Biochemist: The target is leukocyte associated immunoglobulin like receptor 1 from Caniformia: SGLSLTRSSLSALCLGGGLHAQQGVLPSPSIWAQPSSEIPRGQPVTIVCQGPAGAETFRLEKEGSALHKDVRNPQHETQARFPIPAVGEDTARRYRCLYNKDGTWSDRSKELQLVVTAGPPHPHTEDSSSHIPTVCGAHG

The starting design is a 64-residue minibinder: SRMERYMRLQRFLGQLNREIQDLQDMLANPGGLSGQEIQEIRENIIFLKDMRRRTIEKIQAILQ

This is the structural model for those sequences.
Amino acid sequence: SGLSLTRSSLSALCLGGGLHAQQGVLPSPSIWAQPSSEIPRGQPVTIVCQGPAGAETFRLEKEGSALHKDVRNPQHETQARFPIPAVGEDTARRYRCLYNKDGTWSDRSKELQLVVTAGPPHPHTEDSSSHIPTVCGAHG
Amino acid sequence: SRMERYMRLQRFLGQLNREIQDLQDMLANPGGLSGQEIQEIRENIIFLKDMRRRTIEKIQAILQ
Repeated sequence: SGLSLTRSSLSALCLGGGLHAQQGVLPSPSIWAQPSSEIPRGQPVTIVCQGPAGAETFRLEKEGSALHKDVRNPQHETQARFPIPAVGEDTARRYRCLYNKDGTWSDRSKELQLVVTAGPPHPHTEDSSSHIPTVCGAHG
Repeated sequence: SRMERYMRLQRFLGQLNREIQDLQDMLANPGGLSGQEIQEIRENIIFLKDMRRRTIEKIQAILQ
């Protein structure tokens, strides 16, 4: 079959509607993470993308990946949810979303940066729930 | 207008076809892709084909 000229298909996803086609340009959706954009390693997070009524498909894009996730959305709903079961280094990236309404892709959202935290503090002396029996017994 | 909508949907079909082809090309030469990435590509293709079918149905409804 034919030769592939490039494997970077994400650059082709940039809608080439010129600088500003007012009839074909849909406003950017909002993007955020629940419960937080800073999630302890191994914990779940959901990325939410919110657009106007009538958005038919939402697309989540991940920095550095040619892959995206599409979700079909009923016309009356305004939010699409993209669950990530366990946050790790491969998911601690920048994300953007956009939506399609009747054949037109919106502008992309602002970037959402997911940050992986180490989880609870190291088991160290600063943890106030940690008792040091010998210290407490000597310290009257 | 109906004509503007028709042309927009035709352009969208072109975009979907290119995206499907790009993903199919990746599956034909999957070097460097994990099994999970391959599965995600296959799922994307299925979704894109469904979008294409629905878009064609919209165009046909305009032409009736």

Where does it sit?

Structural biologist: All structures and binding outcomes here are computed, not measured. The site spans target strand residues, including E56, T57, R59, D70, R72 and N100, and loops carrying L67, H68 and D102 through W105. The binder's first helix faces R59 and the D102 loop, while its second runs from L67 past R72 to E56.

Biochemist: Suppose D50W/R54L goes into the binder. What happens to binding?

Structural biologist: It probably weakens greatly. On helix 2, D50 only grazes target R72, while R54 rests against it despite their shared positive charge. With hydrophobic residues at both positions, the binder cannot be placed reliably. This patch may prefer polar partners, but the mutations' effects cannot be separated.

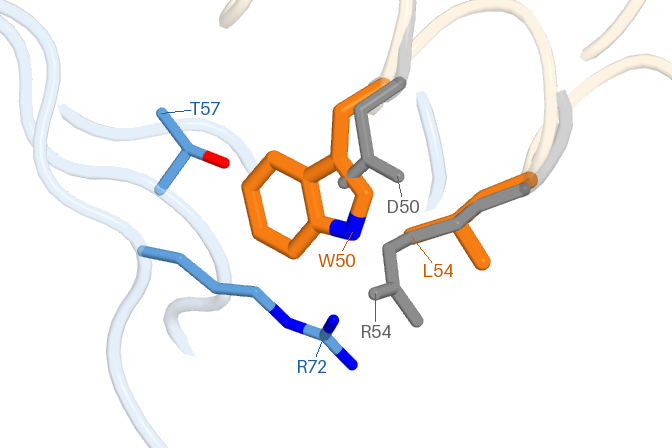
D50W/R54L is overlaid on the parent pose near target T57 and R72, with old side chains gray, new ones orange and target residues blue. Only one of the repeated predictions is pictured each time, with dashes for its possible hydrogen bonds; a bond that most other predictions lack is treated as absent in the text.

Biochemist: Is E37D/R54W expected to increase affinity?

Structural biologist: No, a large decrease is expected. Binder E37, on helix 2, hardly reaches target L67, and aspartate keeps its charge on a shorter arm. Tryptophan replaces the flexible R54 beside target R72 with a rigid ring system. No dependable pose emerges, so poor accommodation of that ring is only a guess.

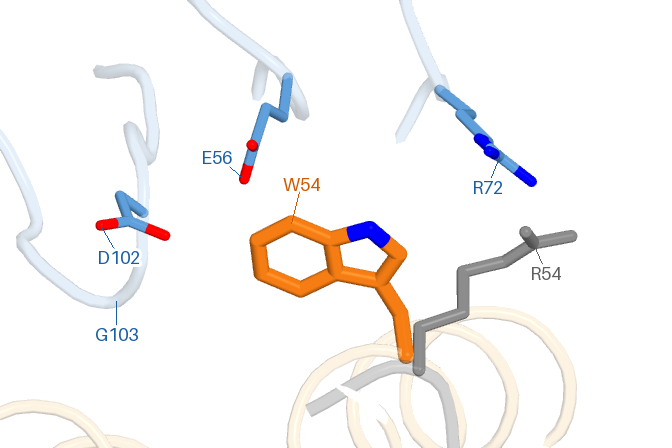
R54W is overlaid on the parent pose with target E56, R72, D102 and G103.

Biochemist: Does E4Y make this a weaker binder?

Structural biologist: Yes, far weaker in the prediction. E4, early in helix 1, just brushes target Q23. The tyrosine finds no lasting partner, and the binder adopts a different pose. So marginal a contact does not explain the loss.

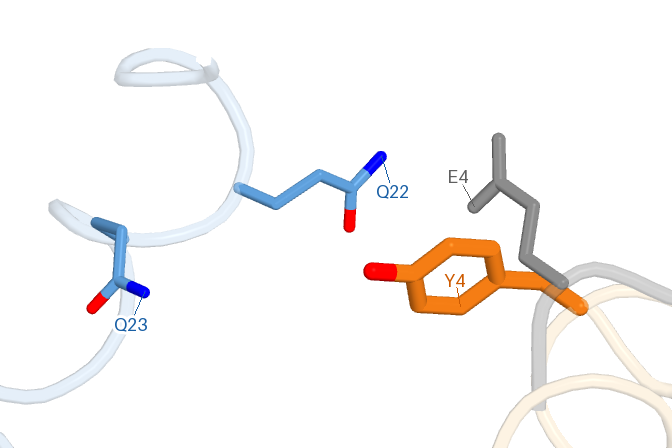
E4Y is shown with target Q22 and Q23.

Biochemist: Briefly, what is the expected effect of M51L/K58L?

Structural biologist: It is expected to diminish binding sharply. On helix 2, M51 lies against target T57 and W105, and K58 forms salt bridges with target E56 and D102. This candidate has no trustworthy pose. Leucine cannot supply lysine's charge, and its branched shape may fit less well than methionine; either could matter.

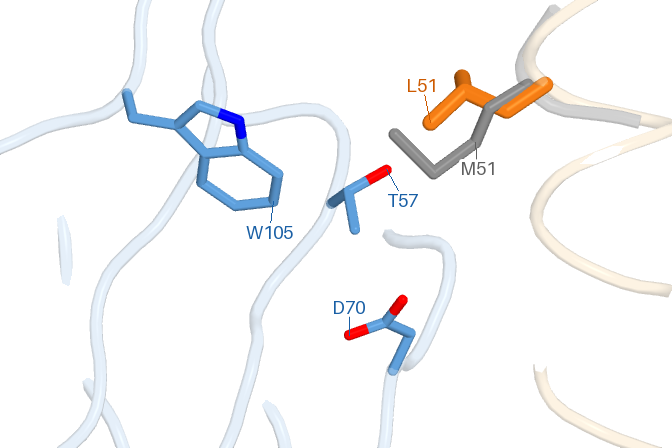
M51L is placed on the parent pose beside target T57, D70 and W105.

Biochemist: What would happen with R8Y?

Structural biologist: Binding would likely fall steeply. From helix 1, R8 forms a salt bridge with target D102, hydrogen bonds to that residue's backbone and to T104, and leans on G103. The tyrosine version cannot be positioned with confidence. That acidic loop seems to need arginine's charge and hydrogen bond donors.

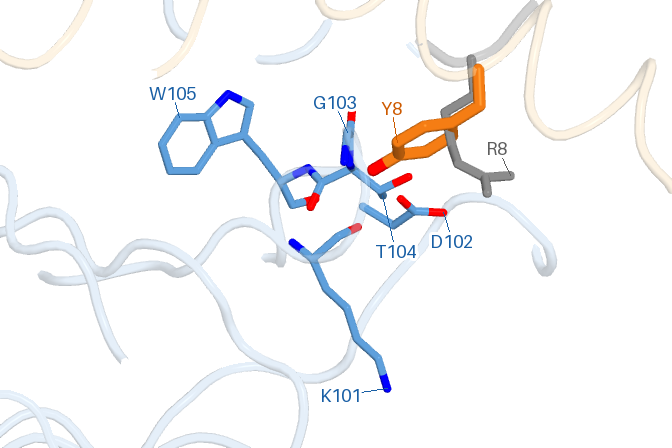
R8Y is superimposed on the parent pose beside target K101 through W105.

Biochemist: Should E40W/F47W raise affinity?

Structural biologist: No, a large drop is predicted. On helix 2, E40 touches target L67, and F47 spreads across target T57, D70, V71 and R72. The tryptophans may be too bulky for this face, but the pose is too uncertain to show that, and neither is tested alone.

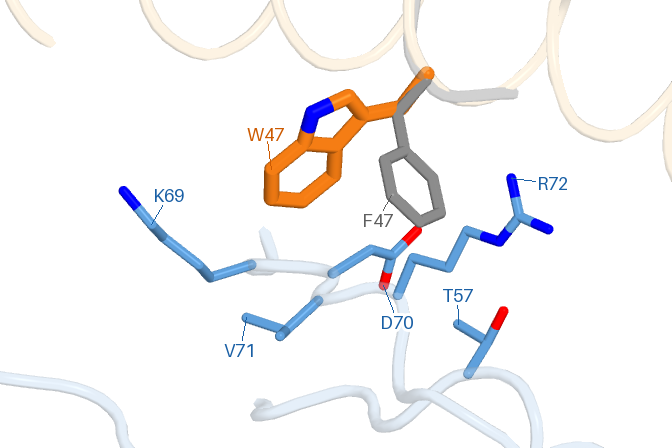
F47W is overlaid on the parent pose near target T57 and K69 through R72.

Biochemist: Does E37V weaken binding?

Structural biologist: Yes, predicted binding is much weaker. E37 merely skims target L67, yet the valine candidate has no settled placement. The contacts offer no explanation. Valine, like the earlier aspartate, is a poorer helix former than glutamate, which might contribute.

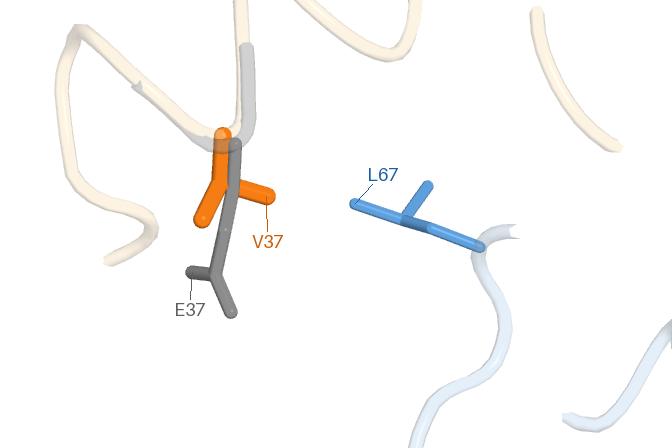
E37V is placed on the parent pose beside target L67.

Biochemist: In short, what should R54Q do?

Structural biologist: It is expected to reduce binding greatly. Glutamine removes the like charge beside target R72, but the binder shifts, and Q54 instead meets target P27 and the backbone of S28. Binder I41 leaves target L67, binder N44 loses its hydrogen bond to the target H68 backbone, and binder R8 moves its packing from target G103 to T104. R54 may help hold the pose despite the apparent repulsion.

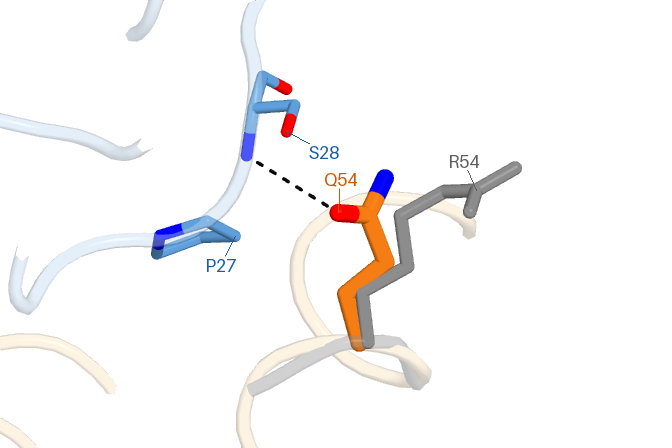
R54Q is shown near target P27 and S28, with the old binder laid onto the new pose.

Biochemist: Suppose the binder carries E40A/N44K. What follows?

Structural biologist: Probably little change in binding. On helix 2, alanine gives up most of E40's contact with target L67. K44 keeps asparagine's hydrogen bond to the target H68 backbone, adds one to its side chain and pairs with target D70, but sits near the target's positive R59. Binder R8 also slips off target G103. Gains and losses may cancel, and the starting design remains the parent sequence.

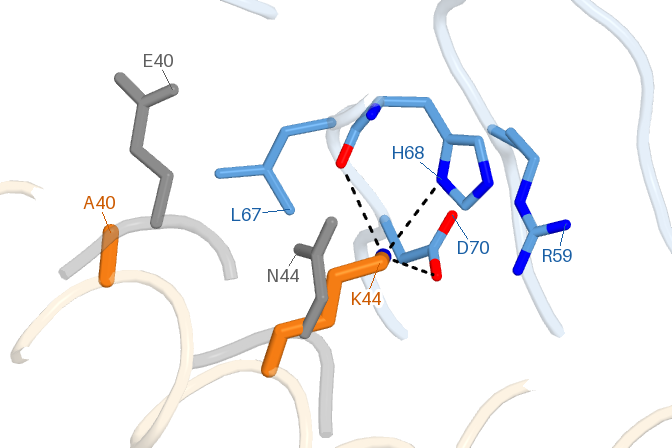
E40A/N44K is shown with target R59, L67, H68 and D70.

Biochemist: Is E19S expected to improve affinity?

Structural biologist: No, a steep decline is expected. E19 on helix 1 forms a salt bridge with target R59. Serine is short and neutral, and this candidate lacks a reliable pose, suggesting that the charge pair anchors the helix.

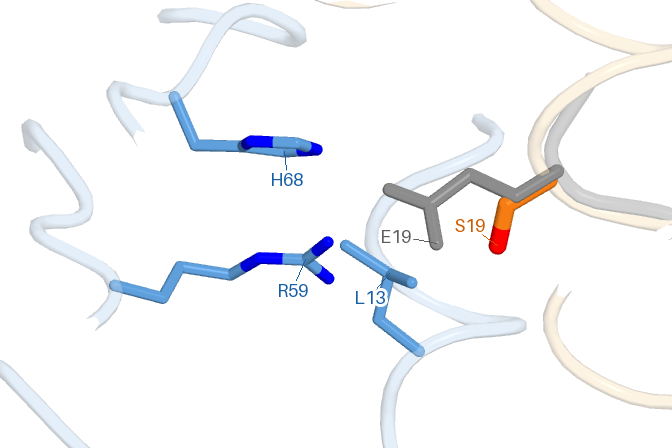
E19S is overlaid on the parent pose with target L13, R59 and H68.

Biochemist: Does F47I/Q60R make the binder weaker?

Structural biologist: No, it is predicted to be stronger. On helix 2, I47 keeps only target D70 from phenylalanine's broad footprint, and position 60 has no stable target contact before or after. Elsewhere, binder N44 gains hydrogen bonds to the side chain and backbone of target D70, and binder M26 reaches target L67. The smaller isoleucine may let the helix settle better, though neither mutation is isolated. This becomes the parent sequence.

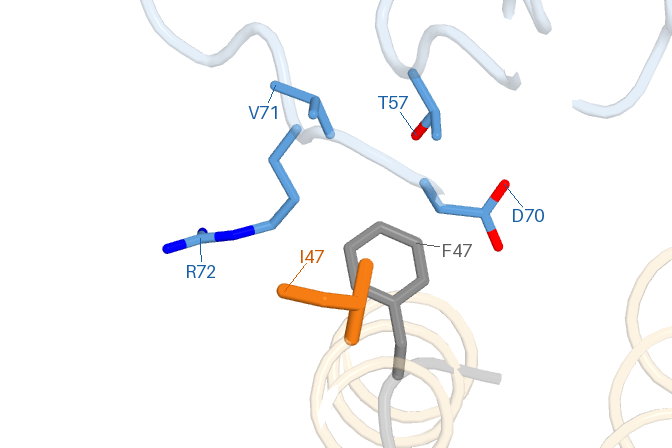
F47I is shown with target T57, D70, V71 and R72.

Biochemist: What is the short answer for R8L/Q15M?

Structural biologist: Binding is expected to diminish greatly. On helix 1, R8 grips target D102 through T104, while Q15 lies against target W105 and hydrogen bonds to it. The replacements yield no credible pose. Both remove polar groups facing that loop, and the earlier R8Y result suggests that losing arginine could suffice.

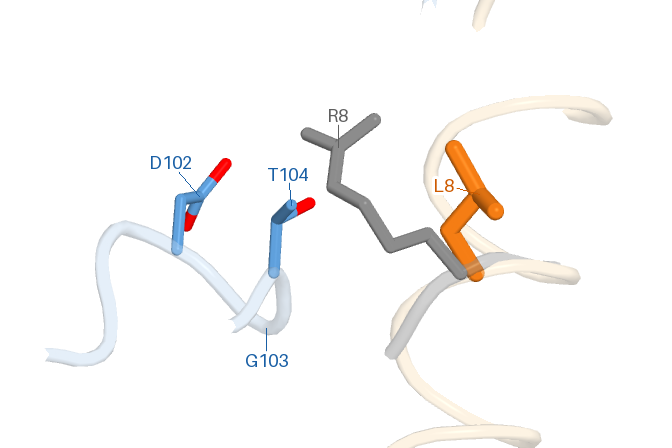
R8L is superimposed on the parent pose beside target D102, G103 and T104.

Biochemist: If F12Y/I47Y is introduced, how does binding respond?

Structural biologist: It probably becomes far weaker. F12 on helix 1 nestles against target N100, G103 and W105, and binder I47 touches target D70. The mutations add a hydroxyl at the first site and restore a large ring at the second. With the placement unresolved, neither can be singled out.

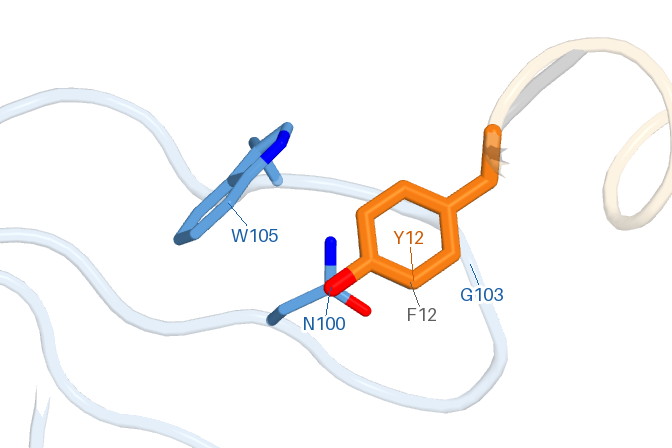
F12Y is overlaid on the parent pose with target N100, G103 and W105.

Biochemist: Would R5N/F12Y be expected to increase affinity?

Structural biologist: No, a large decrease is expected. On helix 1, R5 rests on target D102 and forms a salt bridge with it; asparagine holds no steady contact. Y12 keeps phenylalanine's packing and adds a hydrogen bond to target N100. Meanwhile, binder R8 loses its hydrogen bond to target T104, and binder N44 its packing against target D70. The missing charge is a plausible cause, but both candidates carrying Y12 fare badly, so it remains suspect.

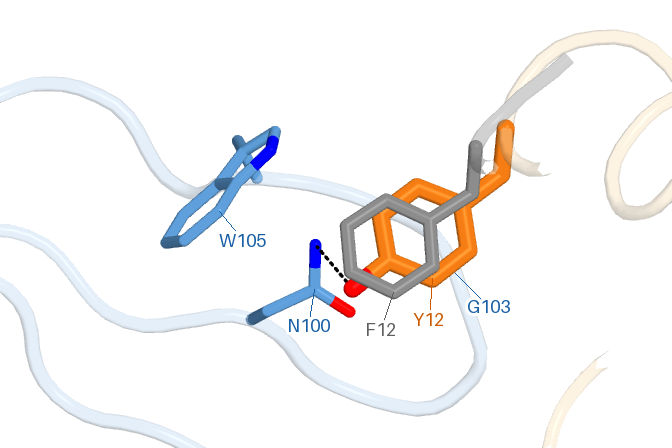
F12Y is shown among target N100, G103 and W105.

Biochemist: Is the binder weaker with R5H/N44R?

Structural biologist: Yes, much weaker as modelled. Histidine is mostly neutral and unlikely to preserve R5's salt bridge with target D102. Binder N44 fits along target H68, K69 and D70, hydrogen bonding to H68 and D70, where a long arginine might be awkward. No convincing pose is available to distinguish these explanations.

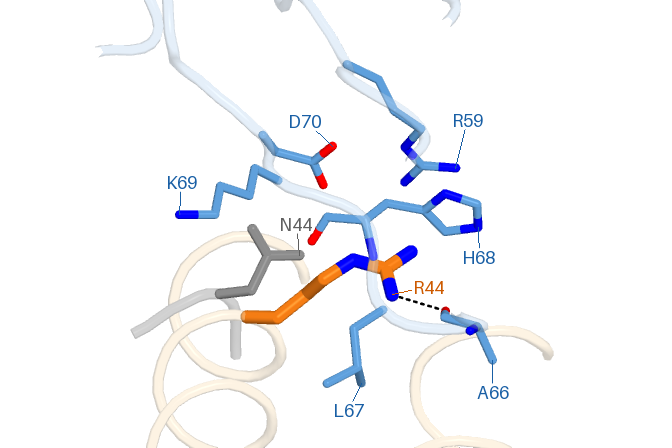
N44R is shown with target R59 and A66 through D70.

Biochemist: What is expected of I47K?

Structural biologist: It is expected to diminish binding. Lysine keeps isoleucine's contact with target D70 and adds a hydrogen bond to its backbone, but no salt bridge appears. The pose shifts: binder Q15 and N44 lose hydrogen bonds to target W105 and the D70 backbone, respectively, and binder M26 leaves target L67. Those losses seem to outweigh the local gain.

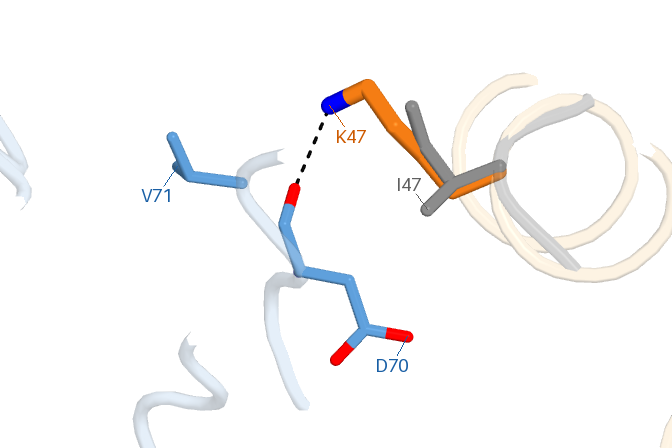
I47K is shown near target D70 and V71, with the old binder laid onto the new pose.

Biochemist: Suppose N44Q is introduced. What happens to binding?

Structural biologist: It likely improves. Glutamine keeps asparagine's hydrogen bonds to the side chain and backbone of target D70, gives up target H68 and K69, and reaches target L67. Binder L23 also replaces M26 against that leucine. The extra methylene may allow better packing while preserving the amide's bonds. This mutation is kept.

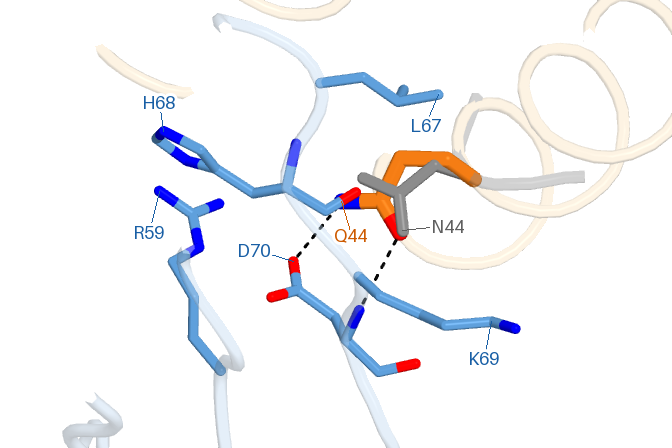
N44Q is shown with target R59 and L67 through D70.

Biochemist: Which design comes out best overall?

Structural biologist: The one carrying N44Q/F47I/Q60R has a confidently modelled interface and far better predicted binding than the start: SRMERYMRLQRFLGQLNREIQDLQDMLANPGGLSGQEIQEIREQIIILKDMRRRTIEKIRAILQ

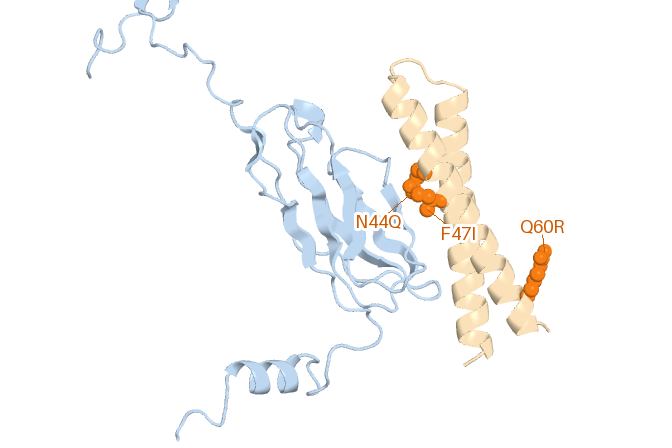
The final complex shows the target in pale blue and the binder in pale orange, with the N44Q/F47I/Q60R side chains as orange spheres.

Biochemist: What does this target want from a binder?

Structural biologist: The predictions favor complementary charges, most clearly binder R8 at the target's D102 loop and binder E19 opposite target R59. They also favor keeping binder R5 and K58 near target D102, with hydrophobic F12 and M51 and polar Q15 around target W105, though that evidence comes from paired mutations. Facing target D70, they favor glutamine at binder position 44 and isoleucine at 47, the latter introduced together with R60.

They disfavor stripping those charges or putting lysine at 47, and candidates with tryptophan or tyrosine there fare poorly too. They also favor leaving binder E4, E37 and R54 alone: a residue that looks idle or electrostatically misplaced can still be costly to replace.